The target was a DUF6455 domain-containing protein from Rhodobacterales.

Target sequence: MHSLGNPIKHFWLVQDMARSTGVDLAQARRDGRLSPEDWSAMVTRCRGCQWTEGCEHWLDANKQGADAEVPPGCANRAVFDRLRETV

Starting nanobody, numbered sequentially along the chain: EVQLVESGGGLVQPGGSLRLSCAASGRTVSDIDMGWFRQAPGQEREFVALIEKGSGSTDYSDSAKGRFTISRDNAKNTVYLQMNSLKPEDTGVYFCAAADTSPILIFYWGQGTQVTVSS

A model of the two together, with the target as the first chain:
Amino acid sequence: MHSLGNPIKHFWLVQDMARSTGVDLAQARRDGRLSPEDWSAMVTRCRGCQWTEGCEHWLDANKQGADAEVPPGCANRAVFDRLRETV
Amino acid sequence: EVQLVESGGGLVQPGGSLRLSCAASGRTVSDIDMGWFRQAPGQEREFVALIEKGSGSTDYSDSAKGRFTISRDNAKNTVYLQMNSLKPEDTGVYFCAAADTSPILIFYWGQGTQVTVSS
């Protein structure tokens, strides 16, 4: 049985990763750079991530930051890198 | 459609306690993932606590651990957040959330209830 992580927890992890790396998800939504389908896929991808414990430790170490580079272990790295490039 | 209504917020002194309630309709609280978020003025919403559908397993943010307890009462279709040892940094609007993943991820939010911790 393959189960995905808790949707509330991973919603939060996606939001916290965005904050830590300087990605404004709300602005991306307003600009049409992040569709509702894209956002749903980000959360679902995070729920399937094999690096959740590492992600939580990274986020804790970076809670004061707002411009960190997206960690290579993040399942949403490509999306975050794309959104950072088009700011 | 899931509707969530929060209550129980108020003004309390540091060290005090409050119990927030989230009355749900449209879905049984044990059949949907439920949680609490909070938002301080000028800040983004932040995670506080969750309770898993079915199992009722709980998880908390670092700031909530040891002080806050999430629970549910299936007979009243209500989720609670018991907040003890409150600090001024706990001040904010507390939102109940529910997450449905069938077939796509949909979040439901309540209107929020204000908690103010002030000496």
């Amino acid at each position: 049985m393959h189960s995905l992580g808790n949707p509330i927890k991973h919603f939060w992890l996606v939001q916290d990763m965005a904050r830590s790396t300087g990605v404004d998800l709300a602005q991306a939504r307003r600009d049409g750079r992040l569709s509702p389908e894209d956002w749903s896929a980000m959360v679902t991808r995070c729920r399937g991530c094999q690096w959740t414990e590492g992600c939580e430790h990274w986020l804790d170490a970076n809670k004061q930051g707002a411009d960190a580079e997206v960690p290579p272990g993040c399942a949403n790295r490509a999306v975050f890198d794309r959104l950072r490039e088009t700011v | 459609e899931v509707q969530l209504v929060e209550s129980g917020g108020g003004l309390v002194q540091p060290g005090g306690s409050l119990r927030l309630s989230c009355a749900a309709s449209g879905r049984t609280v044990s059949d949907i993932d439920m949680g609490w978020f909070r938002q301080a003025p000028g800040q983004e919403r932040e995670f506080v606590a969750l309770i898993e559908k079915g199992s009722g397993s709980t998880d908390y943010s670092d700031s909530a651990k040891g002080r806050f307890t999430i629970s549910r009462d299936n007979a009243k279709n209500t989720v609670y957040l018991q907040m003890n040892s409150l600090k001024p940094e706990d001040t904010g609007v507390y939102f109940c959330a529910a997450a449905d993943t069938s077939p796509i991820l949909i979040f439901y939010w309540g209107q929020g209830t204000q908690v103010t911790v002030s000496s």

All structures here were modelled, so every effect on binding is a prediction rather than a measurement.

## Trial 1: Positions 52 and 107

The nanobody received aspartate in place of Glu52, which grazed target Asn6, and methionine in place of Phe107, which lay against target Ile8 and Phe11. The pair was predicted to boost binding, and this variant became the working design. Asp52 hydrogen-bonded to Asn6, perhaps better placed by its shorter side chain. Met107 kept only Phe11, while binder Asp33 reached Ile8.

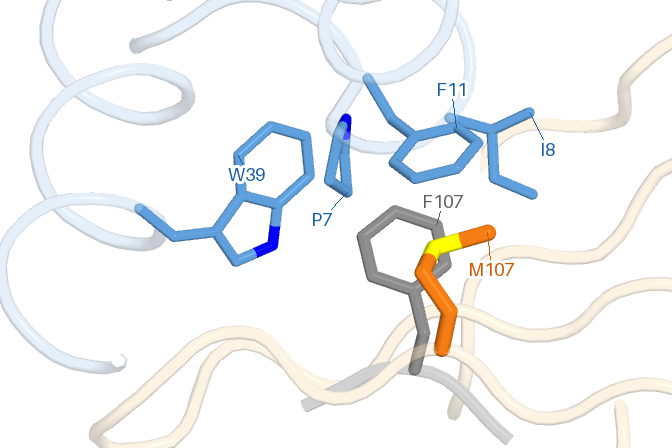
Methionine (orange) replaces Phe107 (gray) near target Ile8 and Phe11 (blue). The close-ups each come from a single predicted structure, whose polar contacts are dashed; the text goes by what most predictions agree on, which may be fewer bonds.

## Trial 2: Positions 50 and 107

Tyrosine went in place of Leu50, which touched target Asn6, Ile8 and Lys9, and phenylalanine in place of Met107, on target Phe11. This was a poorer predicted binder. Tyr50 kept leucine's partners and Phe107 regained Ile8, but binder Asp59 lost its salt bridge to Lys9, possibly disturbed by the bulkier tyrosine.

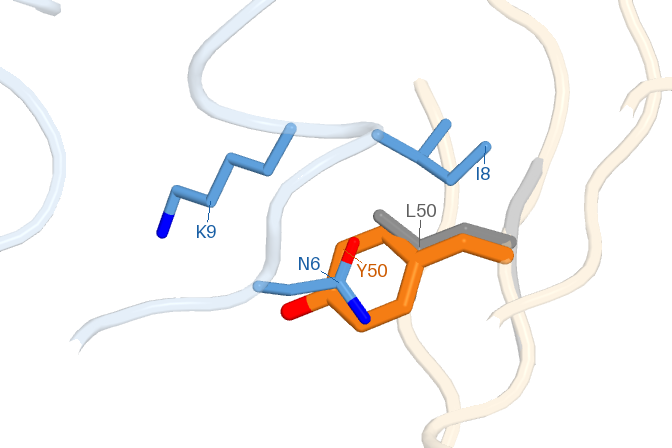
Tyrosine replaces Leu50 beside target Asn6, Ile8 and Lys9.

## Trial 3: Positions 35 and 105

Methionine was tried in place of both Gly35, which skimmed target Ile8, and Leu105, which rested on target Trp39, Ser40 and Val43 with a backbone hydrogen bond to Ser40. The changes were expected to hurt badly. The complex could not be modelled reliably, leaving no contacts to explain why.

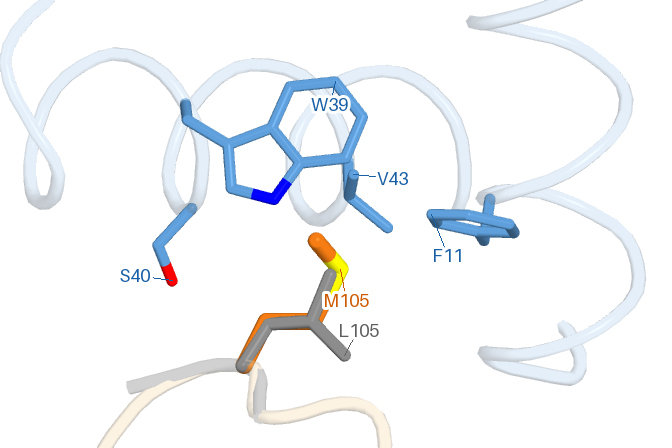
Methionine replaces Leu105, overlaid on the earlier pose near target Trp39, Ser40 and Val43.

## Trial 4: Positions 35, 59 and 103

Next came proline in place of Gly35, glutamate in place of Asp59 and tryptophan in place of Pro103. Asp59 had paired with target Lys9, while Gly35 and Pro103 brushed target Ile8 and Ser40, respectively. The result was a far poorer predicted binder, with no dependable placement. Proline may have distorted the nanobody's backbone.

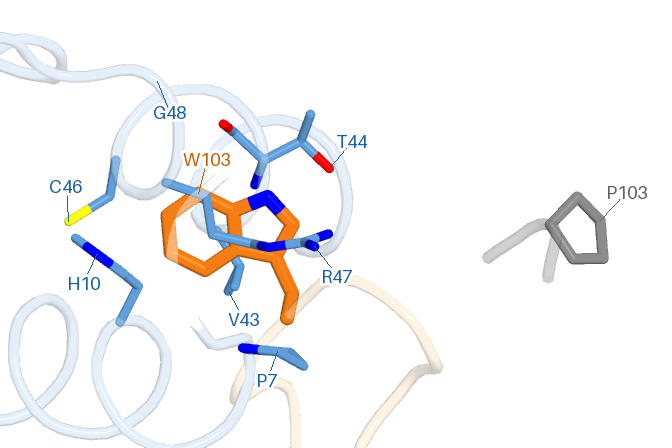
Tryptophan replaces Pro103, overlaid on the earlier pose near target Val43, Thr44 and Arg47.

## Trial 5: Positions 50 and 52

Threonine in place of Leu50, which contacted target Asn6, Ile8 and Lys9, accompanied glutamate in place of Asp52, a hydrogen-bond partner of Asn6. Predicted binding was about unchanged, and the working design stayed. Glu52 and binder Asp33 made no hydrogen bond to Asn6, and Asp33 left Ile8, but Thr50 bonded to Asn6, perhaps compensating.

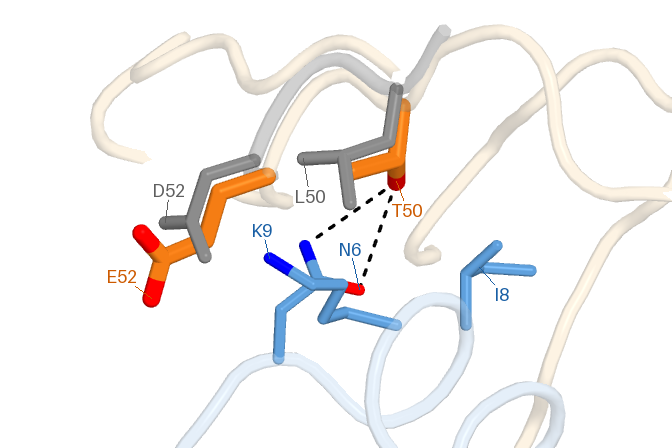
Threonine and glutamate replace Leu50 and Asp52 near target Asn6, Ile8 and Lys9.

## Trial 6: Positions 33, 50 and 52

This trial put arginine in place of Asp33, phenylalanine in place of Leu50 and isoleucine in place of Asp52. Both aspartates had hydrogen-bonded to target Asn6, which the leucine also touched. The combination was predicted to diminish binding sharply. No trustworthy complex emerged; crowding around Asn6 was a plausible cause.

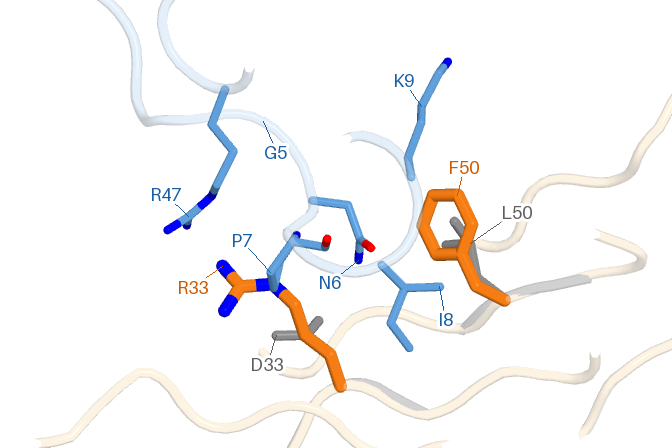
Arginine and phenylalanine replace Asp33 and Leu50, overlaid on the earlier pose near target Asn6 through Lys9.

## Trial 7: Positions 52 and 105

Glutamate went in place of Asp52, bonded to target Asn6, and arginine in place of Leu105, against target Trp39, Ser40 and Val43. These changes were expected to hurt greatly, and the nanobody's position became uncertain. A charged side chain probably suited that largely nonpolar patch poorly.

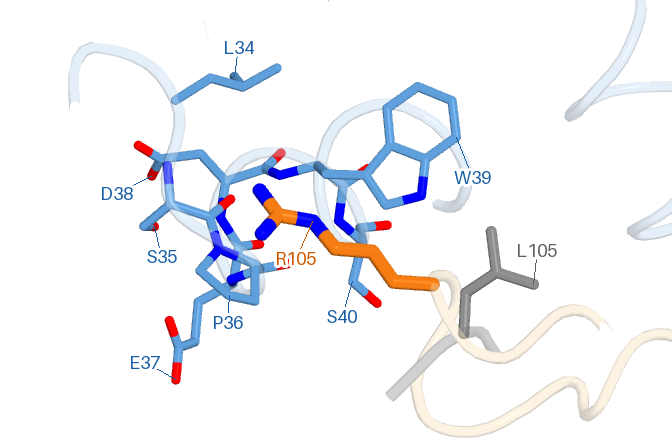
Arginine replaces Leu105, overlaid on the earlier pose near target Glu37, Trp39 and Ser40.

## Trial 8: Positions 35 and 104

Arginine in place of Gly35, at the edge of target Ile8, came with phenylalanine in place of Ile104, which touched target Ser40. This was a much poorer predicted binder, without interpretable contacts. Methionine, proline and arginine at 35 had now fared alike, suggesting little room there, though none was tested alone.

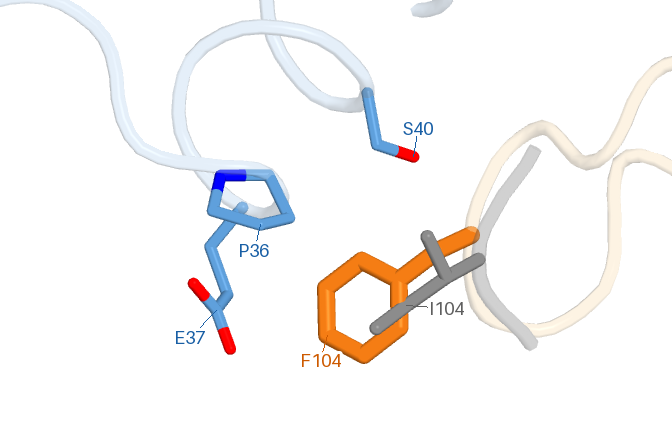
Phenylalanine replaces Ile104, overlaid on the earlier pose near target Pro36, Glu37 and Ser40.

## Trial 9: Positions 50 and 103

Tyrosine again went in place of Leu50, beside target Asn6, Ile8 and Lys9, now with leucine in place of Pro103, which grazed target Ser40. The pair was predicted to diminish binding. The nanobody shifted: Tyr50 traded Lys9 for target Pro7, and Leu103 brushed target Phe11. The framework reached target Lys63, but its Phe37 and Phe47 left target Phe11 and Trp12, and binder Asp33 lost its bond to Asn6. Those losses apparently outweighed the gains.

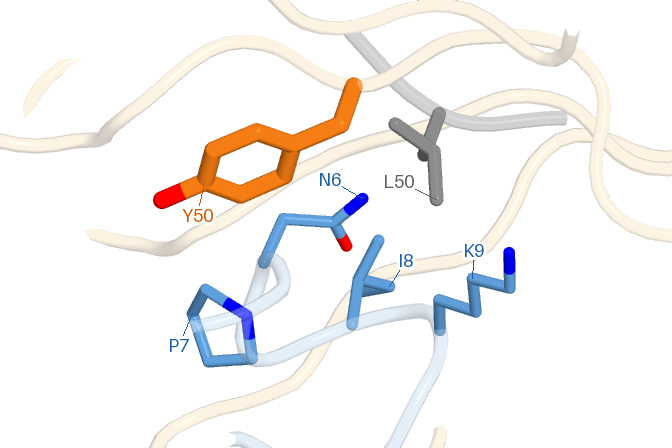
Tyrosine replaces Leu50 near target Asn6 through Lys9.

## Trial 10: Positions 101 and 105

CDR3 received proline in place of Thr101, on target Pro7, and phenylalanine in place of Leu105, on target Trp39, Ser40 and Val43. The variant was a better predicted binder and became the working design. Phe105 kept leucine's contacts and added target Pro7 and Phe11, while Pro101 stayed on Pro7. Binder Ile104 gained target Pro36 and Glu37, and binder Met107 gained target Ile8. The larger ring likely bridged the target's helical segments, and proline may have stiffened the loop.

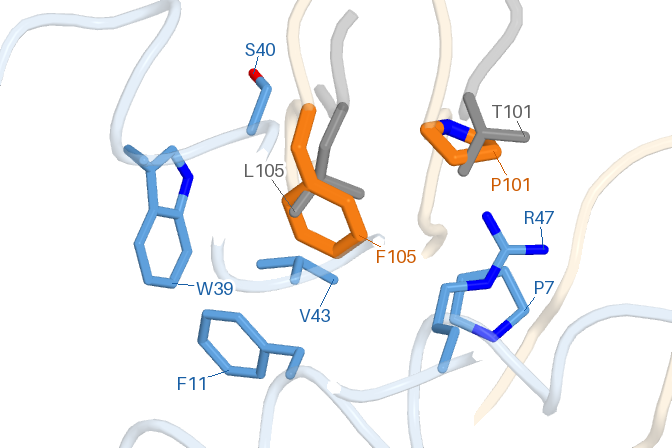
Phenylalanine and proline replace Leu105 and Thr101 near target Pro7, Phe11 and Trp39.

## Trial 11: Positions 33, 50 and 104

The changes were glycine in place of Asp33 and valine in place of Leu50, both contacting target Asn6 and Ile8, plus methionine in place of Ile104, on target Pro36 and Glu37. Together they were expected to hurt severely. Met104 kept its partners, but Gly33 merely skimmed Ile8, Val50 missed target Lys9, and binder Phe47 left Ile8. The smaller residues probably underfilled this patch, and glycine gave up the hydrogen bond to Asn6.

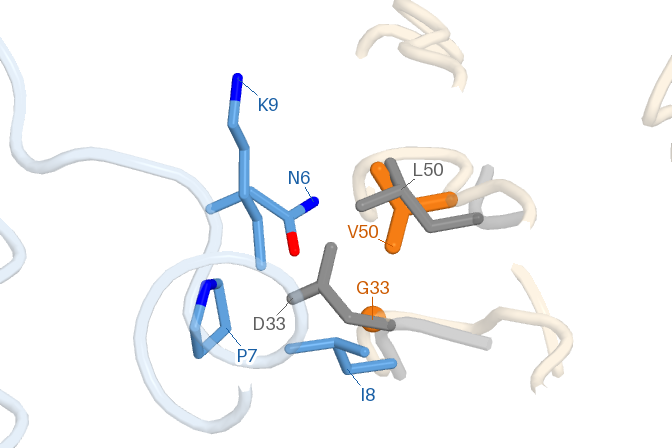
Valine and glycine replace Leu50 and Asp33 near target Asn6 through Lys9.

## Trial 12: Positions 31, 100 and 106

Serine went in place of Asp31, glutamate in place of Asp100 and threonine in place of Ile106, none of which consistently touched the target. The set was expected to help and was carried forward. The new residues also stayed clear, while binder Phe105 gained a backbone hydrogen bond to target Trp39 and binder Met107 left target Ile8. Any benefit was presumably indirect, through loop shape.

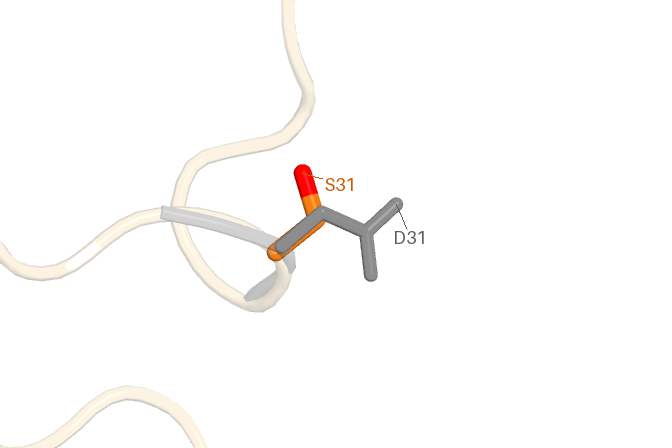
Serine replaces Asp31, with no target residue nearby.

## Trial 13: Positions 32, 105 and 107

Tyrosine in place of Ile32, off the interface, accompanied leucine in place of the bridging Phe105 and phenylalanine in place of Met107, both on target Phe11. This was predicted to diminish binding greatly. Tyr32 made no lasting contact, and Phe107 added target Ile8. Leu105 fell short of target Pro7 and Phe11, and binder Trp109 also left Phe11, suggesting that covering this ring mattered.

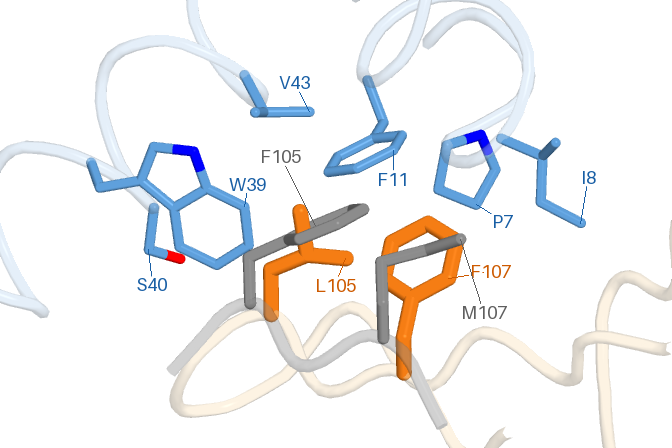
Leucine and phenylalanine replace Phe105 and Met107 near target Ile8, Phe11 and Trp39.

## Trial 14: Positions 28 and 57

Serine was tried in place of Thr28 and lysine in place of Ser57, neither a steady contact. Predicted binding hardly moved, so the working design stood. The replacements did not engage the target either, which probably explained the tolerance.

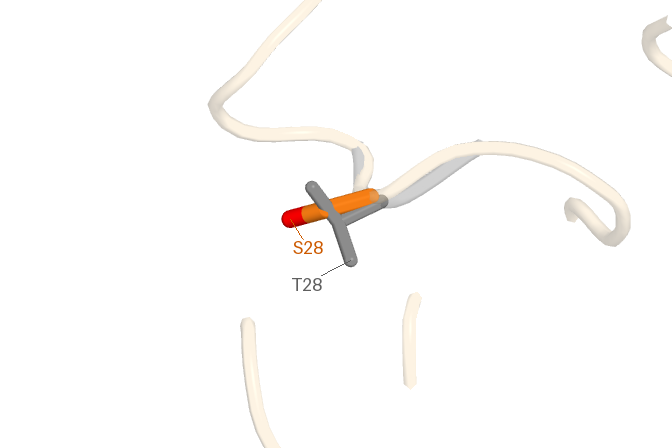
Serine replaces Thr28, with no target residue nearby.

## Trial 15: Positions 101, 103 and 105

Aspartate went in place of Pro101, on target Pro7; asparagine in place of Pro103, just touching target Ser40; and tyrosine in place of Phe105, spanning target Phe11 and Trp39. A far poorer predicted binder resulted. Asp101 formed a salt bridge with target Arg47, but Asn103 had no stable partner and Tyr105 retained only Ser40. Its hydroxyl may have been hard to bury.

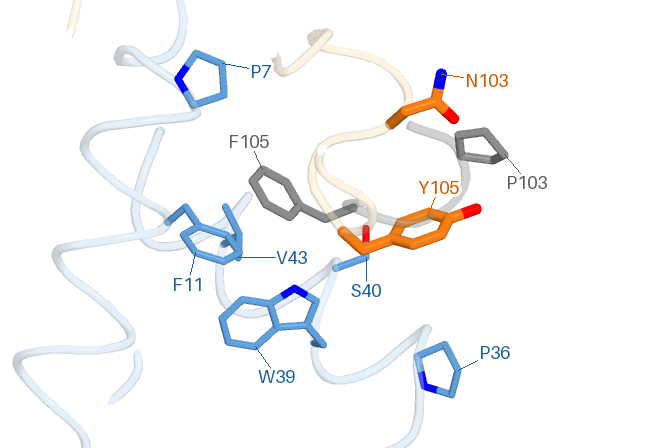
Tyrosine and asparagine replace Phe105 and Pro103 near target Phe11, Trp39 and Ser40.

## Trial 16: Positions 101 and 105

Aspartate in place of Pro101 was next paired with leucine in place of Phe105; both originals touched target Pro7. The pair was expected to hurt substantially. Asp101 again reached target Arg47, but Leu105 missed target Pro7 and Phe11, and binder Ile104 slid from target Pro36 and Glu37 to Ser40. The salt bridge seemingly could not repay the lost packing.

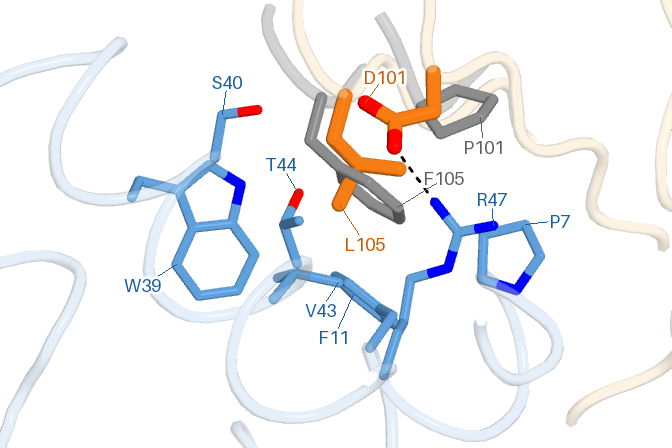
Leucine and aspartate replace Phe105 and Pro101 near target Pro7, Trp39 and Arg47.

## Trial 17: Positions 52, 99 and 105

This variant had glycine in place of Asp52, bonded to target Asn6; valine in place of Ala99, against target Ile8; and aspartate in place of Phe105, against target Phe11 and Trp39. It was a much poorer predicted binder, with no reliable arrangement. Putting a charge where the ring had sat was one likely cost.

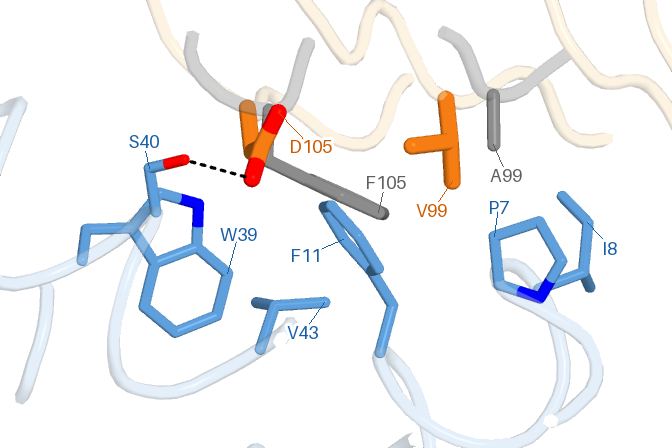
Aspartate and valine replace Phe105 and Ala99 near target Ile8, Phe11 and Trp39.

## Trial 18: Positions 33 and 52

Glycine went in place of Asp33 and serine in place of Asp52, both hydrogen-bonded to target Asn6. The changes were predicted to diminish binding steeply, leaving the contacts uncertain. Since trial 5 tolerated losing both bonds, Asp33's packing against target Pro7, or the substitute bond from Thr50, may have made the difference.

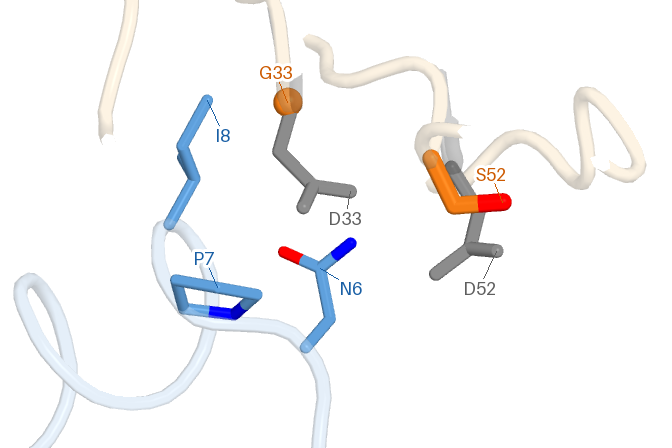
Glycine and serine replace Asp33 and Asp52, overlaid on the earlier pose near target Asn6, Pro7 and Ile8.

## What the predictions favored

The best design came from trial 12 and also carried the changes from trials 1 and 10. It was a far better predicted binder than the start, with a confidently modelled interface.

Final sequence: EVQLVESGGGLVQPGGSLRLSCAASGRTVSSIDMGWFRQAPGQEREFVALIDKGSGSTDYSDSAKGRFTISRDNAKNTVYLQMNSLKPEDTGVYFCAAAEPSPIFTMYWGQGTQVTVSS

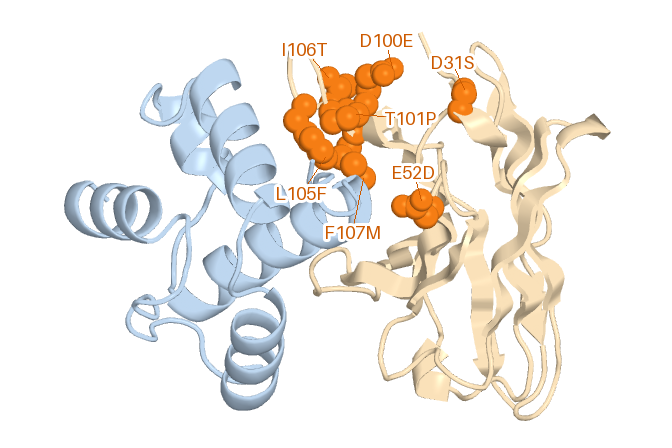
The final complex shows the target in pale blue and the binder in pale orange, with changed side chains as orange spheres.

Changes always came in groups, so individual preferences remained inferences. The predictions favored nonpolar cover for target Pro7, Ile8, Phe11 and Trp12, supplied by framework Phe37, Phe47 and Trp109 and by CDR3 Ala99, Pro101 and Met107. They favored phenylalanine at binder position 105, linking that surface to target Trp39, Ser40 and Val43, with Ile104 alongside. Around target Asn6, they favored short hydrogen-bonding side chains, binder Asp33 and Asp52, beside a medium-sized residue such as Leu50.

They disfavored designs that replaced binder Gly35, put glycine or arginine at 33 or an aromatic ring at 50, or exchanged Phe105 for something smaller or more polar, even when a salt bridge was gained nearby.